The target is an ACT domain-containing protein from Lactobacillaceae.

Target sequence: MNNYYVVDKSLLPESFSRVIEARKLLSTGKVKNVSEAVKKVGISRASYYKYKDFVYESENNKQRKAVISFLLNHRSGILSEVLNGISKTNANILTINQNIPINNMANVVISLDINNMNISVNEMMNRIRQFKDTSKVRLITIE

Starting binder sequence: MRFRIRFELHGDEIITNIDVPEDLGELSEEEIKDYVVEKIKPAFKDESKEELRRNMEIIKVEKLN

Predicted starting complex, target first:
């Protein structure tokens, strides 16, 4: 059913954000009832019930993730240097999978939460490619 | 409908999934690009949607079960 639009929240009434917040408090158990939820977020019960079934967060903005891979020349401390470099982009490292090295080269696959990055994924990839001991740096997925 | 899209962008072969309304029928490549661009735009803050679309090549479209 396609009865919905996606709209930048800066164009919407502030009360819509508060309805979403109240619904989250209820679903996560941080409040016990609607009265508590609406009081905490600063809207009326009437406003909450009017909008609660009509206003939602976009799934596309919720938890953006990327998966990258690269070959790493196996040298003491090099993986830590790369991970530190990734962390400086404000990406949150979720998983790291490093294969057993073959000819001193190991395949590394890293999944990232990229919601809070201050730079583009393309710029992060370029920074990783600048390390002397990395090669075949690839962006594999974006979710 | 959910699709797995493999596309090329800036030298990378990238996979993403898109969700499209069930009533659209078959999608053209241009329509698929529109959905993919909308999805990935937040990760490519320094490029316009037009730049992303222009630099993107759809390689494979797979409908998921």
């Amino acid at each position: 059913m396609n009865n919905y639009y996606v709209v930048d929240k800066s164009l919407l009434p502030e009360s819509f954000s508060r309805v979403i917040e109240a619904r989250k408090l209820l679903s996560t158990g941080k409040v016990k009832n609607v009265s508590e939820a609406v009081k905490k977020v600063g809207i009326s019960r009437a406003s909450y019930y009017k909008y609660k079934d009509f206003v939602y967060e976009s799934e596309n903005n919720k938890q953006r993730k990327a998966v990258i891979s690269f070959l790493l020349n196996h040298r003491s401390g090099i993986l830590s240097e790369v991970l530190n470099g990734i962390s400086k982009t404000n990406a949150n490292i979720l998983t790291i999978n490093q294969n057993i090295p073959i000819n001193n080269m190991a395949n590394v696959v890293i999944s990232l939460d990229i919601n809070n990055m201050n730079i583009s994924v393309n710029e992060m990839m370029n920074r990783i490619r600048q390390f002397k001991d990395t090669s075949k740096v690839r962006l594999i997925t974006i979710e | 409908m959910r699709f797995r899209i493999r596309f090329e962008l800036h030298g990378d072969e990238i996979i993403t999934n898109i969700d499209v309304p069930e009533d659209l029928g078959e999608l053209s490549e241009e329509e698929i690009k529109d959905y993919v661009v909308e999805k990935i735009k937040p990760a490519f803050k320094d490029e316009s949607k037009e730049e992303l679309r222009r630099n993107m090549e759809i390689i494979k479209v797979e409908k998921l079960n």

Every structure here was predicted, and every verdict on binding was computed from those structures, not measured.

## Variant 1: A43K

The starting design was the first reference. In its helix, A43 lay against the target's V121, and the two shared a backbone hydrogen bond. A43K was predicted to impair binding severely. The variant could not be placed reliably on the target. A likely reason was that a long, charged lysine fitted poorly where a methyl group had met a nonpolar surface.

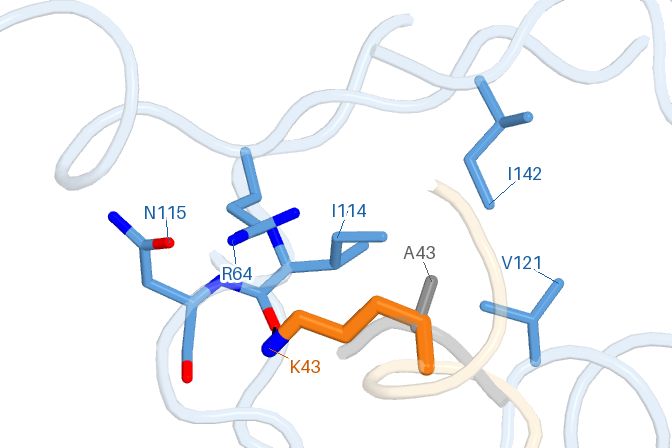
A43K near target residues R64, I114, V121 and I142, with the old side chain gray, the new one orange and the target's residues blue. Dashes in these pictures mark polar contacts in a single prediction; the text counts only contacts that most of the models share.

## Variant 2: I14L, I15M, N17D

These edits fell in the binder's second strand. I14 rested on the target's L139, T141 and I142, I15 paired its backbone with I140 and I142, and N17 hydrogen-bonded to E143. Predicted engagement of the target waned sharply, and no dependable complex emerged. Losing two β-branched residues may have loosened the strand, or aspartate may have repelled E143.

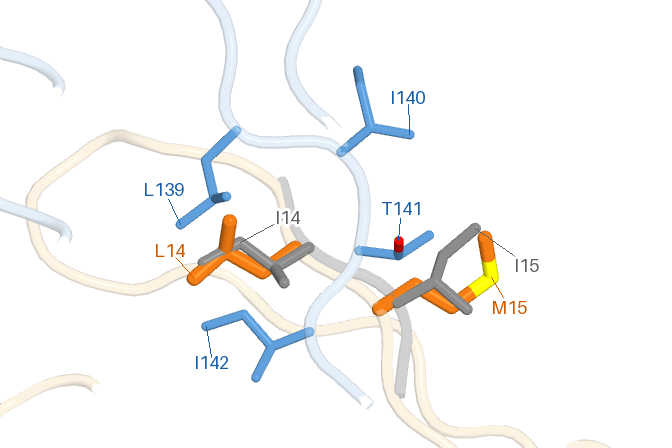
I14L and I15M, laid onto the earlier design's pose, beside target residues L139 to I142.

## Variant 3: D12W

D12, in the same strand, formed a salt bridge with the target's R129 and touched L139, hydrogen-bonding to its backbone. The binder with D12W was predicted to outbind the reference, and replaced it. The tryptophan hydrogen-bonded to the target's N122 and spread over M125, R129, V137, R138 and L139. Elsewhere, the binder's H10 reached N122, while N17 lost its bond to E143. Covering this largely nonpolar patch between the target's helix and strand seemed worth more than the salt bridge.

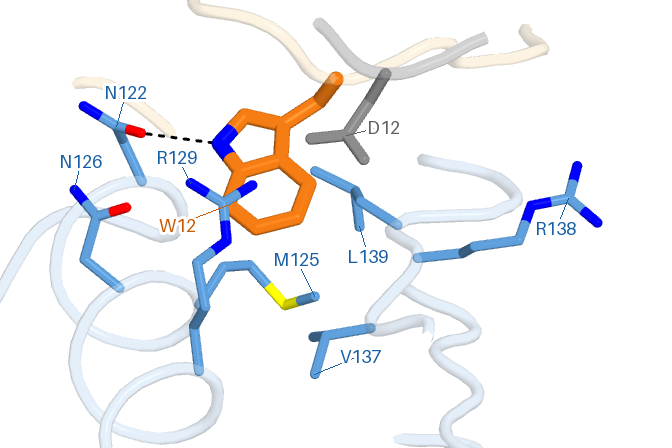
D12W among target residues N122, M125, N126, R129, V137, R138 and L139.

## Variant 4: E13D, K39R, K45E

The binder's strand residue E13 grazed the target's L139 and I140. K39, in the helix, lay against E143, and K45, in the following loop, hydrogen-bonded to the backbone of M117. Together the edits were expected to weaken binding greatly, and left no trustworthy model of the complex. The charge reversal at 45 was the most drastic change chemically, but this variant could not single it out.

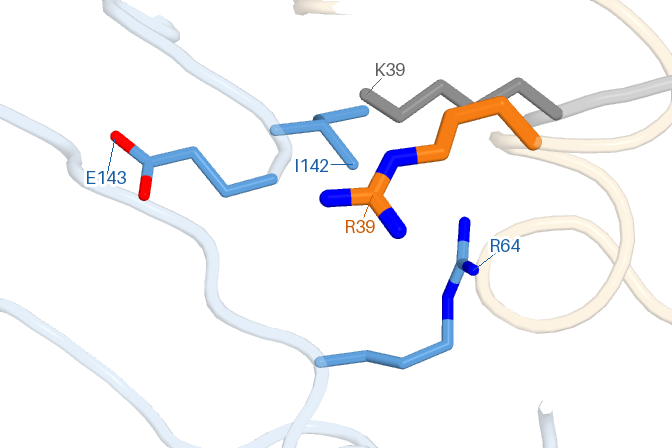
K39R with target residues R64, I142 and E143.

## Variant 5: A43S

In the current reference, A43 touched the target's V121 and I142 and kept its backbone bond to V121. Modelled engagement fell steeply with A43S. Serine preserved the backbone bond but lost the nonpolar contacts. Since lysine had also fared badly, smallness alone appeared insufficient, and the site seemed to prefer a side chain that was nonpolar too. Alanine's greater tendency to form helices may also have mattered.

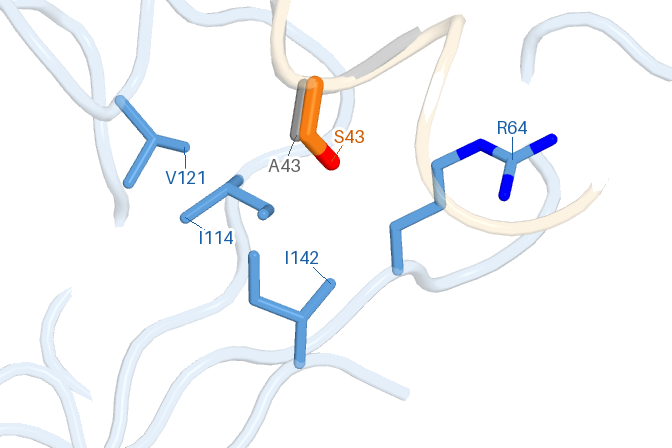
A43S with target residues R64, I114, V121 and I142.

## Variant 6: N17T

Since D12W, the binder's N17 had held no steady contact with the target. The binder with N17T outperformed the reference in the prediction, and the edit was carried forward. Threonine restored a hydrogen bond to the target's E143. Being β-branched, it also suits a strand, and so may have steadied the backbone while presenting its hydroxyl to the acid.

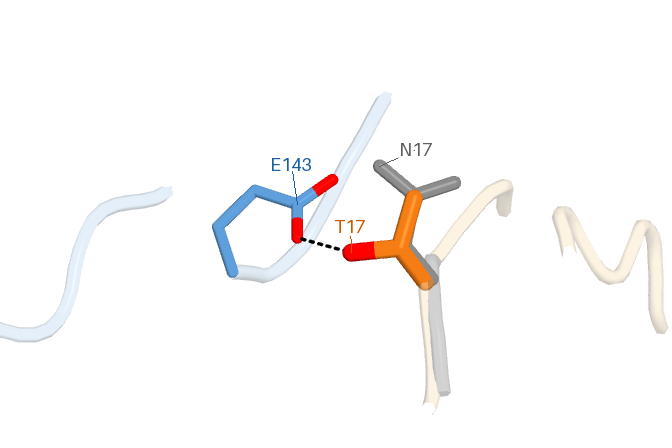
N17T beside target residue E143.

## Variant 7: K45F

The binder's loop residue K45 hydrogen-bonded to the backbone of the target's M117. K45F made no real difference to computed binding, and was not kept. Phenylalanine gave up the bond and settled against the target's I119 and S120, while the binder's R6 no longer sat close to the like-charged R138. These gains and losses may have roughly cancelled.

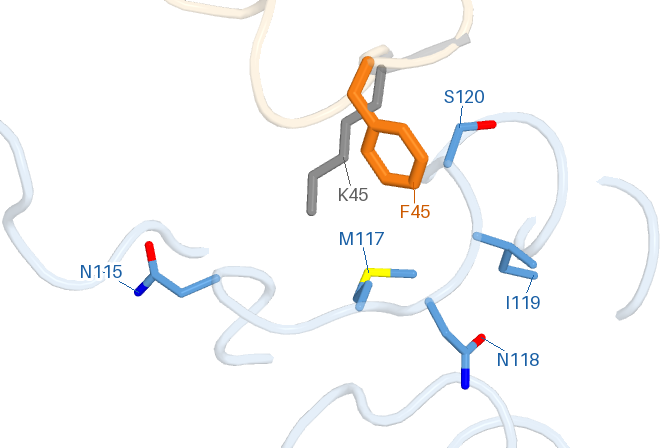
K45F with target residues N115 and M117 to S120.

## Variant 8: I40V

I40, in the binder's helix, only brushed the target's I142. Predicted engagement by the I40V variant persisted essentially unchanged, so the reference stood. Valine made the same faint contact, suggesting that isoleucine's extra carbon had contributed little.

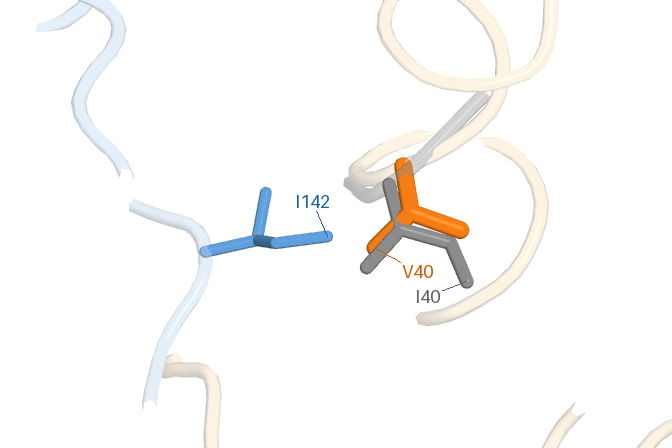
I40V beside target residue I142.

## Variant 9: K39E, I40H, F44V

The binder's K39 formed a salt bridge with the target's E143 and hydrogen-bonded through its backbone to R64. I40 skimmed I142, and the loop residue F44 leaned on N122 and I142. The binder with these edits was predicted to underperform the reference by far, and had no well-defined placement. Glutamate would have faced another acid, and valine would have covered less surface than the ring. Either could have been costly, as could the histidine.

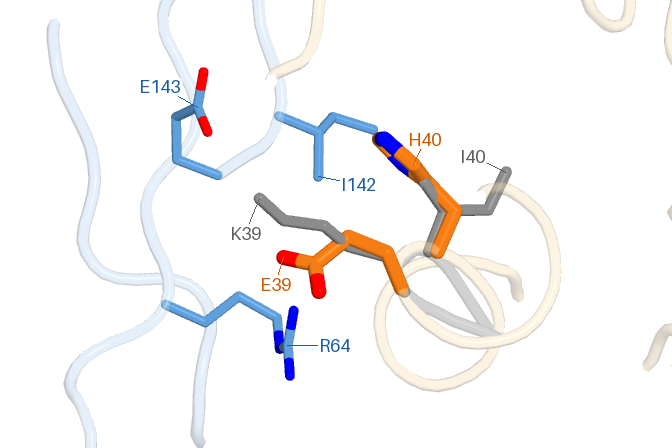
K39E and I40H, laid onto the earlier design's pose, with target residues R64, I142 and E143.

## Variant 10: H10F, I14T, I40Q

The binder's loop residue H10 touched the target's N122, I14 lay across L139, T141 and I142, and I40 had only its faint contact with I142. The combination was predicted to improve binding, and became the reference.

F10 stayed against N122. T14 hydrogen-bonded to the backbone of L139 and I140 while still touching L139 and I142, and Q40 hydrogen-bonded to R64 and rested on I142. The binder's W12 also gained the target's N126, F44 gained V121, and E47 bonded to S120. The binder's P42 lost R64, A43 lost its side-chain contact with V121, and R6 no longer lay near R138. Adding hydrogen bonds while retaining nonpolar contact plausibly helped, although no edit could be credited alone.

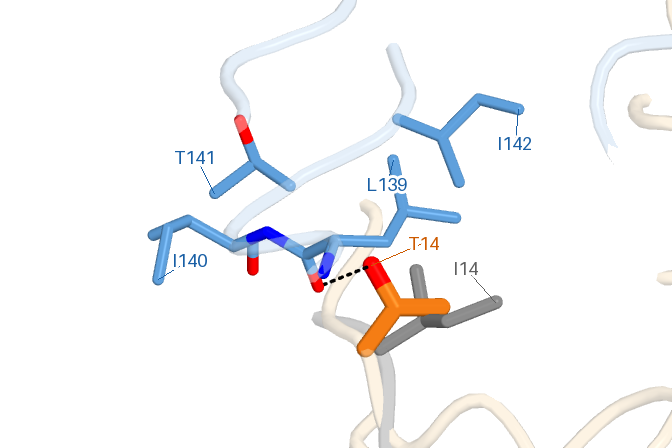
I14T beside target residues L139 to I142.

## Variant 11: P21F, A43S, F44Y

The binder's P21 sat in a loop with no lasting target contact. A43 shared its backbone bond with the target's V121, and F44 covered V121, N122 and I142. Computed engagement dropped drastically, and the binder's position on the target became uncertain. A43S had been very damaging alone in an earlier reference and might have sufficed here, so little could be learned about the other edits.

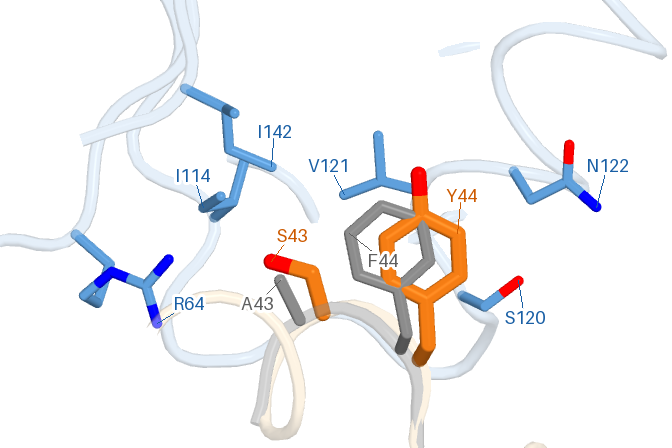
A43S and F44Y, laid onto the earlier design's pose, with target residues including V121, N122 and I142.

## Variant 12: K45F

This edit returned in the newer reference, where K45 still bonded to the backbone of the target's M117. The binder with K45F was now predicted to fall short of the reference. The ring lay along the target's N118, I119 and S120, the hydrogen bond was gone, and the binder's T14 lost contact with I142. This time there was no like-charge pairing of R6 and R138 to relieve, which may explain why a once neutral edit carried a cost.

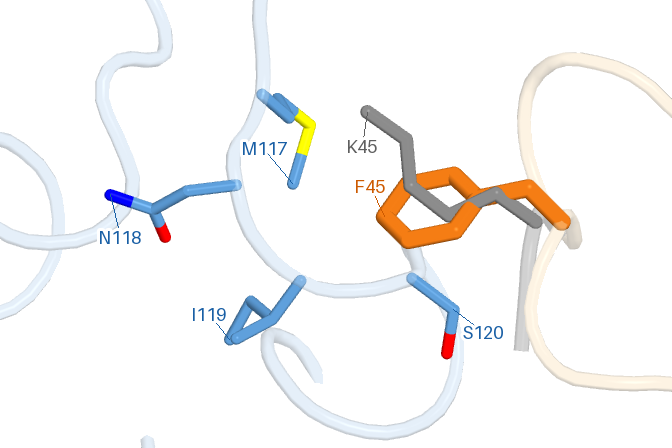
K45F beside target residues M117 to S120.

## Variant 13: K45E

The same binder lysine, bonded to the target's M117 backbone, was changed to an acid. K45E heavily impaired modelled binding, and gave no credible bound arrangement. Like phenylalanine, glutamate cannot donate a side-chain hydrogen bond to a backbone carbonyl, and its negative charge may have made it less welcome still. The result also strengthened the suspicion of K45E in variant 4.

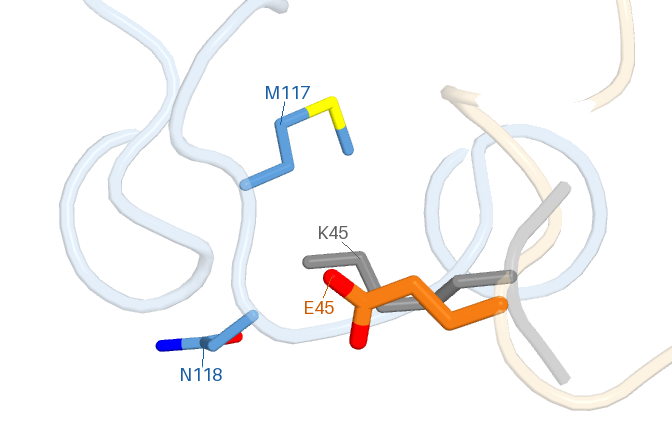
K45E, laid onto the earlier design's pose, near target residues M117 and N118.

## Variant 14: F10L, T14V, F44Y

The binder's F10 touched the target's N122, T14 bonded to the backbone of L139 and I140, and F44 covered V121, N122 and I142. Predicted engagement by this variant waned. L10 and Y44 kept their predecessors' partners, but V14 made only nonpolar contact, with L139 and T141. The binder's Q40 lost its bond to R64 and W12 lost N126, although D46 gained contact with S120. Valine resembles threonine without the hydroxyl, so the missing hydrogen bonds were a plausible cause, though not an isolated one.

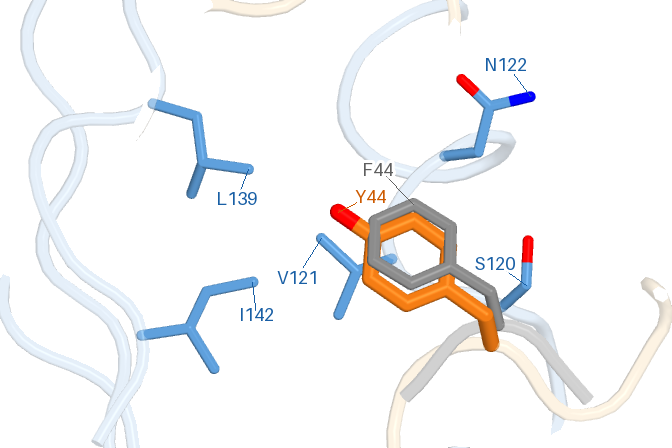
F44Y with target residues S120, V121, N122, L139 and I142.

## Variant 15: F10N

The binder's F10 rested against N122 in the target's helix. The binder with F10N was expected to bind less well than the reference. Asparagine still touched N122, but the binder's E47 lost its hydrogen bond to S120. A large ring may have covered the helix surface better than a small amide, though the local contacts did not explain the loss.

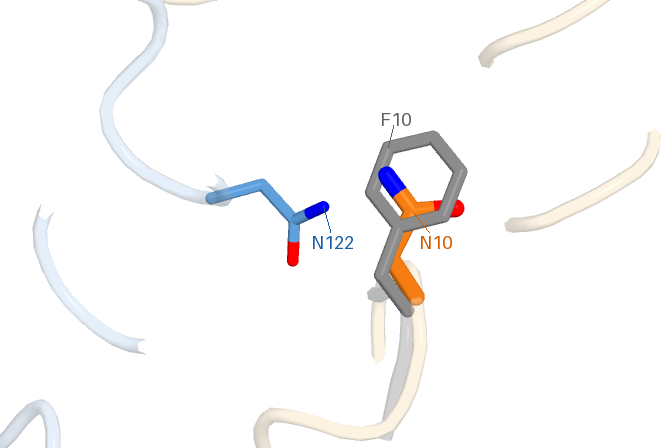
F10N beside target residue N122.

## Variant 16: F7I, F10L, D46E

F7, in the binder's first strand, lightly touched the target's I142. F10 met N122, and the loop residue D46 hydrogen-bonded to the backbone of S120. These edits were predicted to reduce binding greatly, and no reliable complex was obtained. The longer acid may have misplaced the bond to S120, or losing two rings may have disturbed the binder's fold or fit.

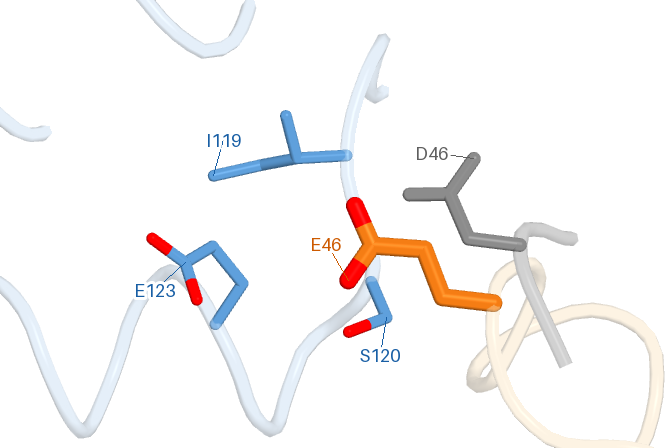
D46E with target residues I119, S120 and E123.

## Variant 17: I15S

The binder's I15 paired its backbone with the target's I140 and I142. Modelled engagement by the I15S variant stayed about the same, and the reference was retained. Serine still hydrogen-bonded to the backbone of both residues. The binder's D46 gained contact with S120, while W12 lost N126 and T14 lost its side-chain contact with I142. Position 15 seemed to contribute mainly through its backbone.

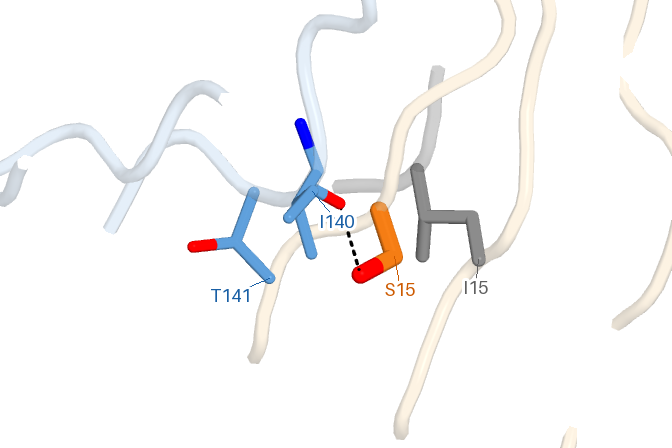
I15S beside target residues I140 and T141.

## What the target favored

The best design was variant 10, which carried H10F, D12W, I14T, N17T and I40Q. It was predicted to bind far better than the start, with a confidently modelled interface.

Final binder sequence: MRFRIRFELFGWETITTIDVPEDLGELSEEEIKDYVVEKQKPAFKDESKEELRRNMEIIKVEKLN

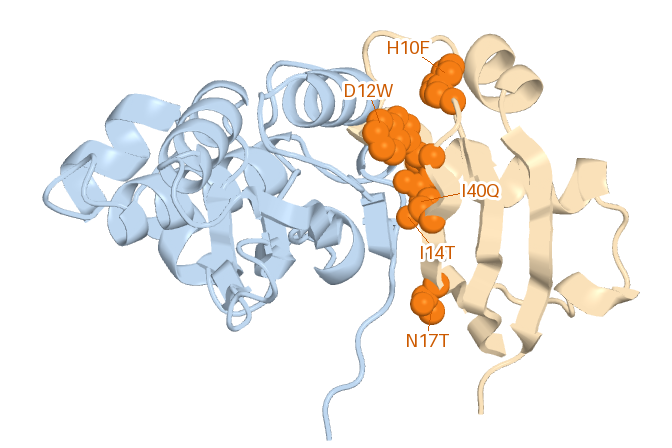
The final complex, with the target pale blue, the binder pale orange and the side chains that differ from the start as orange spheres.

The predictions favored a binder strand, positions 14 to 17, running along the target's L139 to E143. Threonine suited 17, where it bonded to E143, and appeared to suit 14, where it reached the target's backbone, while 15 tolerated serine. Nearby, they favored tryptophan over aspartate at 12, covering the target's M125, R129, V137 and L139, and phenylalanine over asparagine at 10, against N122.

In the binder's helix and following loop, they favored a small nonpolar alanine at 43, by the target's V121, and a hydrogen-bond-donating lysine at 45, by M117. The best design also set K39 against the target's E143, Q40 against R64, F44 over V121 and I142, and D46 and E47 at S120, though none of these choices was tested alone. The clearest things to avoid, by these predictions, were lysine or serine at 43 and glutamate at 45.